# Side-chain chemistry at a minibinder interface

The target is a LicD/FKTN/FKRP nucleotidyltransferase domain-containing protein from Listeriaceae.

Target sequence, possibly a single domain: MQTNVLEQVKRVELSILVDVAALCDKHDLTYYLIGGTLLGAIRHDGFIPWDDDIDIAMPRKDFETFQKIAQTELPESLFLHYGTTDPDYYLPIIKIKKNGTIFEEQSASSSIKHKGIFIDIFPLDNANTNTGFRFHTKGMLIKQIKNYLFLKINQEKQLSAWKKAILNLTKPIPASFVFQLLTKYMQTETSEDAPFYVNYGSQYGYKKQTMPKEMYDAPSKTTFEDQLFKIPRETPQLLERIYGKNYMDIPPASKRITHNPKRIQLNEECMA

Starting binder, 70 residues: MKFIFNFQDQNDNLLLRVILPDPDDLDDYLEEHHPEIYHLYFHHHHQHDFDDHFEDKDTGKIYYVFDFFI

This is the structural model for those sequences.
Amino acid sequence: MQTNVLEQVKRVELSILVDVAALCDKHDLTYYLIGGTLLGAIRHDGFIPWDDDIDIAMPRKDFETFQKIAQTELPESLFLHYGTTDPDYYLPIIKIKKNGTIFEEQSASSSIKHKGIFIDIFPLDNANTNTGFRFHTKGMLIKQIKNYLFLKINQEKQLSAWKKAILNLTKPIPASFVFQLLTKYMQTETSEDAPFYVNYGSQYGYKKQTMPKEMYDAPSKTTFEDQLFKIPRETPQLLERIYGKNYMDIPPASKRITHNPKRIQLNEECMA
Amino acid sequence: MKFIFNFQDQNDNLLLRVILPDPDDLDDYLEEHHPEIYHLYFHHHHQHDFDDHFEDKDTGKIYYVFDFFI
Repeated sequence: MQTNVLEQVKRVELSILVDVAALCDKHDLTYYLIGGTLLGAIRHDGFIPWDDDIDIAMPRKDFETFQKIAQTELPESLFLHYGTTDPDYYLPIIKIKKNGTIFEEQSASSSIKHKGIFIDIFPLDNANTNTGFRFHTKGMLIKQIKNYLFLKINQEKQLSAWKKAILNLTKPIPASFVFQLLTKYMQTETSEDAPFYVNYGSQYGYKKQTMPKEMYDAPSKTTFEDQLFKIPRETPQLLERIYGKNYMDIPPASKRITHNPKRIQLNEECMA
Repeated sequence: MKFIFNFQDQNDNLLLRVILPDPDDLDDYLEEHHPEIYHLYFHHHHQHDFDDHFEDKDTGKIYYVFDFFI
């Protein structure tokens, strides 16, 4: 029995976060703890006990600067997993992975080149509105393009006949082209005066993840696992919007979200 | 504006259609009215990468969700 394996996974994730935060501080890049990481920081002073994820977000400009800096300035023990470092990686988010480890999720495609323990970095894009026809059209199309790109890469999943037909008809279109279109479309609002940030990368949905920029800017700090990290300025309001008024309440076991990875390895293993 | 969520099986049979004025209400609606789907959808939607399907691990049955608005 590996009684302490999940705690060691959290320690590795925290070490990645410390290194990423240090690199951001060195270059004056803005980041925020988000999602369950942010909730854990506020409710538990660290990880939610049953949670094993770290998620952060960066405004789009900081996200793009970070991925360029990280290509040369990350510690050798860390891998920047993004479209610039892996031609088979088409997620519109950055994963920072620990070399020599394995954290393989049940849904993971066999084609992914690096399956190490990771943290997620989400871009925050500009949005002029949080409602209306154009807002919802963009959000839904981004969601559909994200799903299409995922299916194009992960062809091992069982698909409905309709989806198989679309993939077959569009087979000549390179996944890299679709990824470039997706990321350009996410960024079409270029005005820094836009009043909202939107997290198009999130699985929770574009509307719930659209917030006034004043909820984020300028960051405050909080303790997470006995270390300080940046958080959204109006964190209580943001958490209430995402999780409801009772976000400080411990949920019953039936509502707790957990990962059940196929395989965990803390030592280096052969990477195909 | 009406937001439509079609839950379908792998043969494209419509299993459930939910129509809501706000897409952010889907989780609460599923929890109240369709708890069996809620558990499958909730875990997938909040924990899995960018795809539009989820699996009932007990039966191996795969469901697809397609959402749009009118």

All structures here are computed, and every statement about binding is a prediction drawn from them, not a measurement.

## The binder's helices and the target's lysines

Mutant 1 combines D24E, H45V and D51H, and predicted binding is essentially unchanged. In the binder's first helix, Glu24 keeps Asp24's hydrogen bond to the backbone of target Lys208 but loses the salt bridge to target Lys207. Val45, in the second helix, cannot hydrogen-bond to target Gln203 as histidine does, while loop residue His51 leaves target Phe150 for Asn147 and Gln203. Losses and gains may cancel. The starting design remains the baseline.

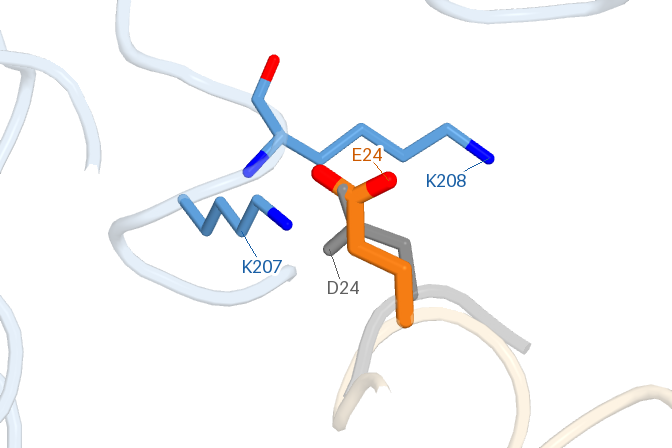
D24E beside target Lys207 and Lys208, with the old side chain gray, the new one orange and target residues blue. These views use one predicted model apiece and draw its polar contacts as dashes; the text follows the consensus of the predictions, so the two can differ.

## The strands and the target surface around Met140

Mutant 2, with F3W, E31P and D67S, is a poorer predicted binder. The model cannot place it reliably, so only the old contacts offer clues. Phe3, on the binder's first strand, rests against target His136 and Met140, where tryptophan may be too bulky. Binder Glu31 and Asp67 form salt bridges with target Lys255 and Lys143, respectively. Both charges disappear, and proline may also distort the first helix.

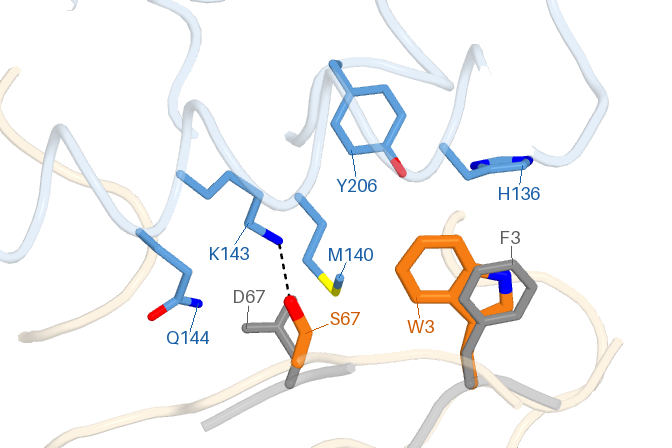
D67S and F3W near target His136, Met140 and Lys143.

Mutant 3 pairs F3V with D67N and is far less likely to bind, by the model. Its placement is again uncertain. Valine offers target His136 and Met140 less surface than phenylalanine, and asparagine keeps aspartate's shape without the charge that attracts target Lys143. Since both mutants alter both positions, neither position can be blamed alone.

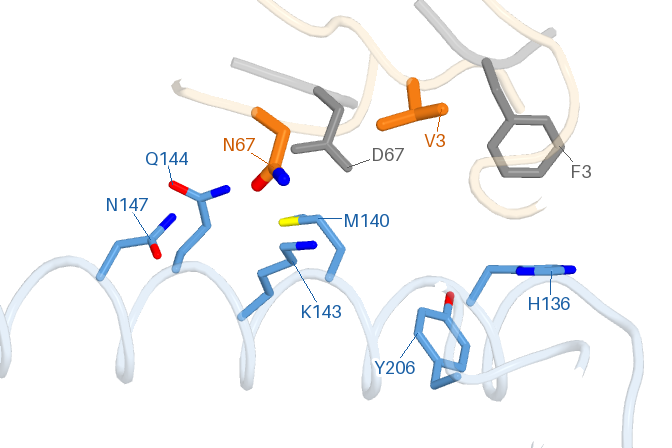
D67N and F3V near target His136, Met140 and Lys143.

In mutant 4, D12E, I62L and F69T together sharply reduce predicted binding, and no dependable complex emerges. In the baseline, binder Asp12 only grazes the target, and Ile62 contacts target Gln158. Phe69, on the fourth strand, covers target Phe133, His136, Thr137 and Met140. Putting small, polar threonine on this largely hydrophobic patch is the likeliest cause, as the other substitutions are conservative.

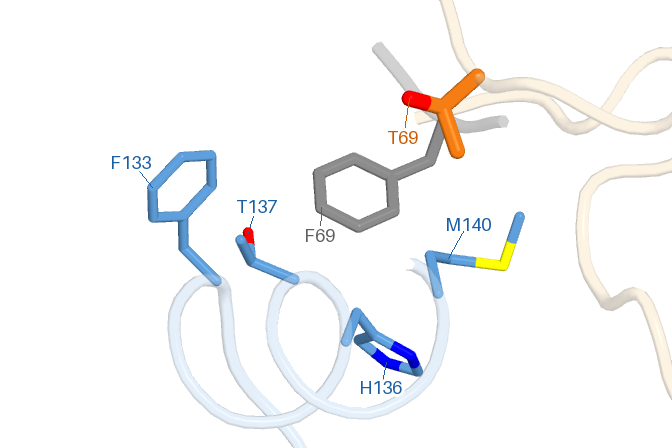
F69T against target Phe133, His136, Thr137 and Met140.

## The loop after the second helix and its neighbors

Mutant 5 carries F50M, F68L and F69L, a set predicted to be harmful. Binder Phe50 normally lies against target Leu91, Pro92 and Lys146, while Phe68 hardly reaches the target. The new side chains are all hydrophobic, so hydrophobicity alone seems insufficient, and Phe69's flat ring may matter. Without a trustworthy model of the complex, this remains an inference.

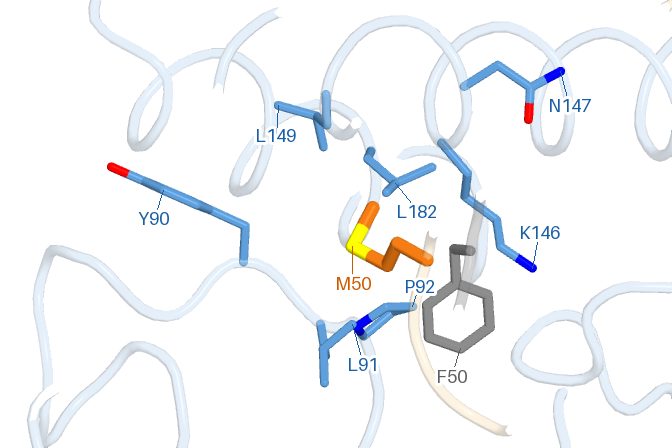
F50M near target Leu91, Pro92 and Lys146.

With D49F, F50V and Y64L, mutant 6 is far inferior by the score and has no well-defined binding position. Binder Asp49 has little contact to lose, but valine shortens the reach of loop position 50. On the fourth strand, Tyr64 hydrogen-bonds to the backbone of target Gln158 and Ser160, which a leucine side chain cannot do. Any of the three could contribute.

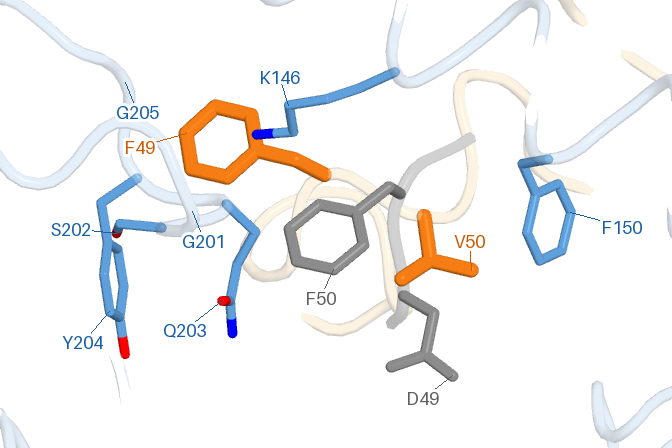
F50V and D49F near target Lys146, Phe150 and Gln203, with the mutant laid onto the baseline's pose.

Mutant 7 lengthens two loop acids through D49E and D51E, which is predicted to be harmless. Binder Glu49 now reaches target Phe122 and Gln203, and Glu51 touches target Phe150 as aspartate does. Neither gains a salt bridge, perhaps explaining why the extra reach brings no benefit. The baseline stays.

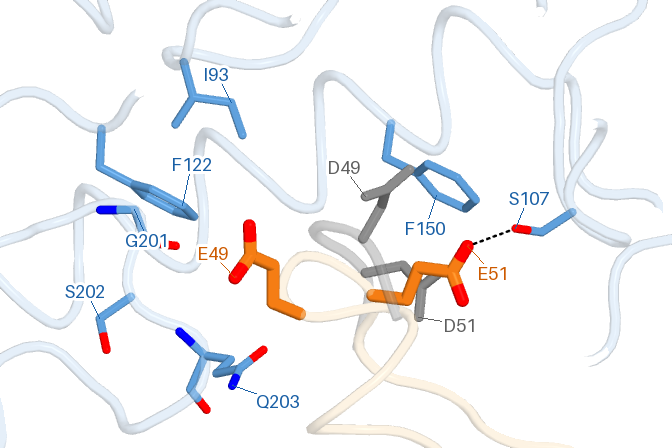
D49E and D51E near target Phe122, Phe150 and Gln203.

Mutant 8 introduces F42Y and D67E, and predicted binding is improved. Tyr42, in the binder's second helix, retains phenylalanine's contact with target Ile257. Glu67 still touches target Met140 and, unlike serine or asparagine, preserves the salt bridge to Lys143. Its length may ease that pairing, but the contacts change too little to explain the gain. This mutant becomes the baseline.

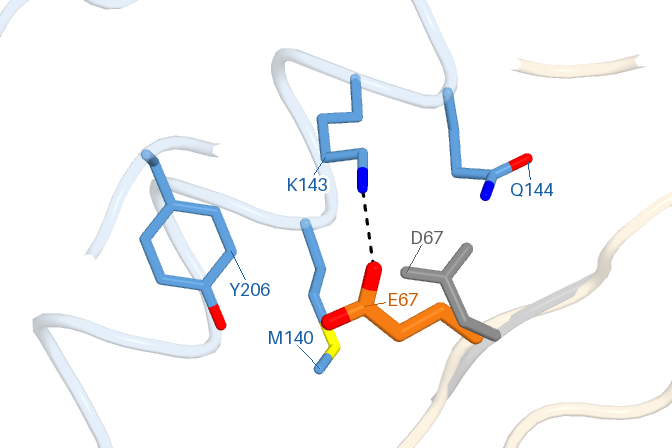
D67E beside target Met140 and Lys143.

Mutant 9 adds D24S and Y64R and is a much poorer predicted binder. Ser24 loses both the salt bridge to target Lys207 and the hydrogen bond to Lys208, and binder Asp22 loses its Lys207 bridge too. Arg64 keeps a hydrogen bond to target Gln158 but gives up tyrosine's contact with Lys163. Removing an acid and adding a base probably suits these lysine-rich surfaces badly.

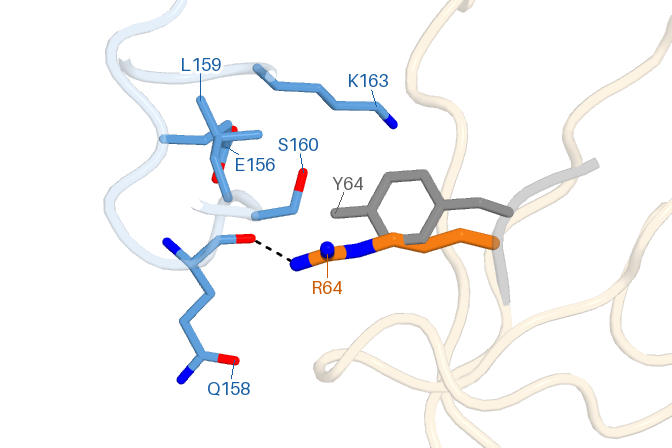
Y64R near target Gln158, Ser160 and Lys163.

Mutant 10, with D49Y and H53Q, is more likely to bind, by the model. In the current baseline, binder Asp49 pairs with target Lys95 but also sits near the like-charged Glu105. Tyrosine sheds both interactions and spreads over target Leu91, Ile93, Phe122 and Gln203, a mostly nonpolar surface suited to a ring. The similar Phe49 of mutant 6 may have been masked by its companion substitutions. On the third strand, Gln53 trades histidine's hydrogen bond with target Glu156 for one to the Gln158 backbone. Both substitutions join the baseline.

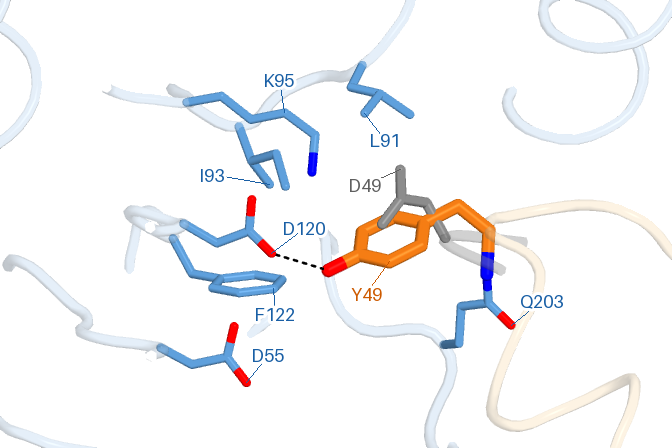
D49Y among target Leu91, Ile93, Lys95, Phe122 and Gln203.

For mutant 11, carrying Q53F, T59D and E67Y, predicted binding is greatly reduced, and the model finds no convincing arrangement. Binder loop residue Thr59 has no consistent target partner. However, phenylalanine cannot supply Gln53's hydrogen bond to target Gln158, and tyrosine cannot replace Glu67's salt bridge with target Lys143. Every neutral residue tried at binder position 67 accompanies a decline, although never in isolation.

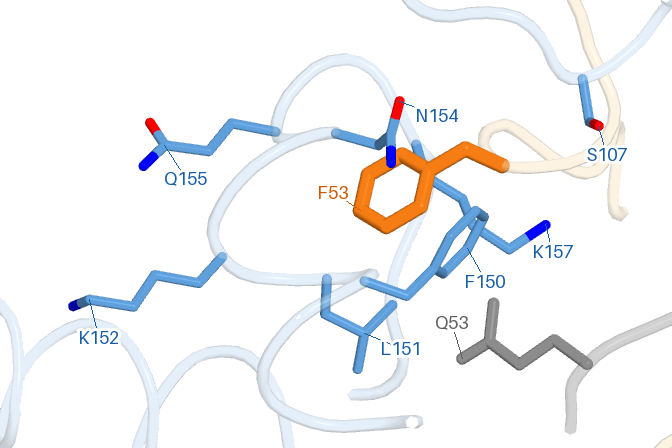
Q53F near target Phe150 and Lys157, with the mutant laid onto the baseline's pose.

Mutant 12 brings H45K, F50D and V65I and is superior by the score. Binder Asp50 gives up phenylalanine's contacts with target Leu91 and Pro92 but forms a salt bridge with Lys146, keeping the backbone hydrogen bond to Asn147. Methionine and valine could not offer this charge pairing, which plausibly drives the gain. Lys45 loses histidine's hydrogen bond to target Gln203, and position 65 stays off the interface. All three carry into the baseline.

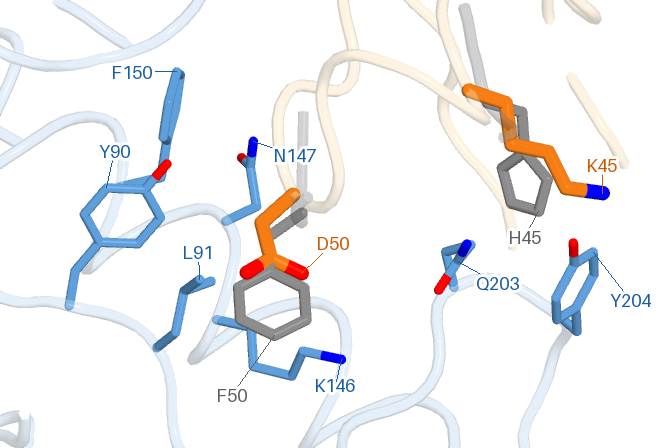
F50D and H45K near target Lys146, Asn147 and Gln203.

## The target segment from Gln158 to Lys163 and the binder's ends

Mutant 13 combines F5Y, Q10L and H39L, together predicted to be helpful. In a binder loop, Gln10 only brushes the target, whereas Leu10 settles against target Gln158 and Leu159, probably burying more nonpolar surface. Binder Tyr5 makes no lasting contact, and Leu39 just skims target Ser254. Binder Asp24 also gains a salt bridge to target Arg241, so the benefit may be partly indirect. This is the new baseline.

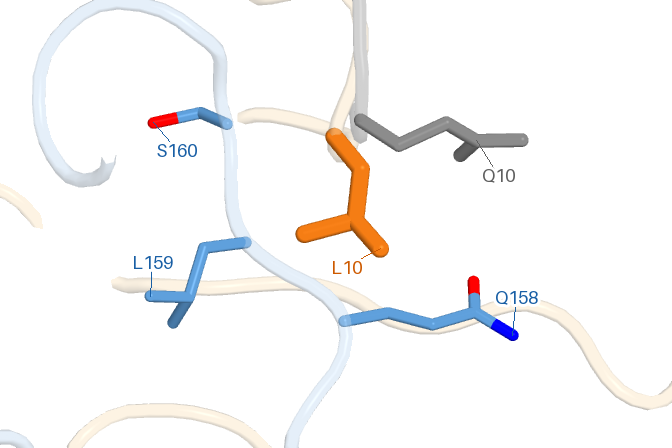
Q10L beside target Gln158, Leu159 and Ser160.

Mutant 14, with M1V, D52E and Y64R, is much less likely to bind, by the model. Val1, at the binder's tip, loses methionine's contacts with target Gly132, Phe133 and His136. Loop residue Glu52 hydrogen-bonds to target Gln144 instead of Asn147 and forfeits aspartate's salt bridge to Lys163. Arg64 abandons tyrosine's packing and hydrogen bond with target Trp162 and puts a positive charge near Lys163, where repulsion is likely.

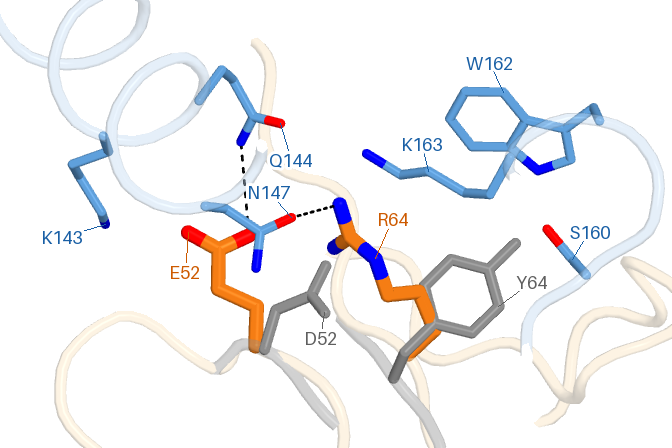
Y64R and D52E near target Gln144, Asn147, Trp162 and Lys163.

Mutant 15 has L10Y, D52S and F69M, and predicted binding falls steeply. Binder Tyr10 makes only glancing contact where leucine fits against target Gln158 and Leu159. Ser52 hydrogen-bonds to target Lys163 but cannot form a salt bridge, and neighboring Asp50 loses its bonds to target Lys146 and Asn147. Met69 keeps phenylalanine's partners, so the loops offer the clearer explanation.

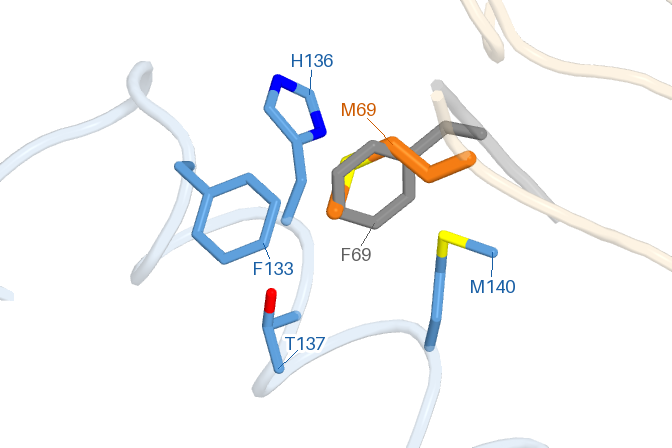
F69M against target Phe133, His136, Thr137 and Met140.

## What the target asks of a binder

The best design is mutant 13, a far better predicted binder than the start, with a confidently modeled interface. It carries F5Y, Q10L, H39L, F42Y, H45K, D49Y, F50D, H53Q, V65I and D67E.

Final sequence: MKFIYNFQDLNDNLLLRVILPDPDDLDDYLEEHHPEIYLLYYHHKHQHYDDDQFEDKDTGKIYYIFEFFI

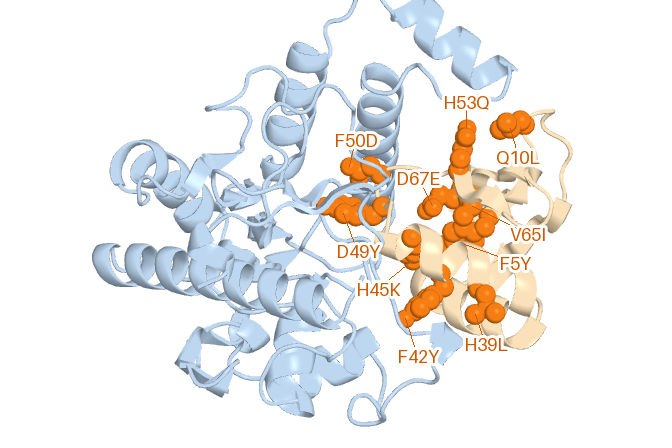
The final complex, with the target pale blue, the binder pale orange and side chains that differ from the start as orange spheres.

The predictions favor acids facing the target's lysines: binder Asp22 and Asp24 at Lys207, Glu31 at Lys255, Asp50 at Lys146, Asp52 at Lys163 and Glu67 at Lys143. Length appears to matter too, since glutamate maintains the salt bridge at position 67 but not at 24 or 52.

They also favor nonpolar cover, with binder Met1, Phe3 and Phe69 over the target helix bearing His136 and Met140, Leu10 at target Leu159, and Tyr42 at target Ile257. Binder Tyr64 offers both a ring and a hydrogen bond to target Trp162, and Gln53 supplies a polar group for the target's Gln158 backbone. Tyrosine is favored at position 49, though its only clear final contact is target Gln203.

Because substitutions always come in groups, individual preferences are inferences. With that caution, the predictions argue against neutralizing the acids at binder positions 24, 52 and 67, placing arginine at 64, or replacing the rings at 3, 64 and 69.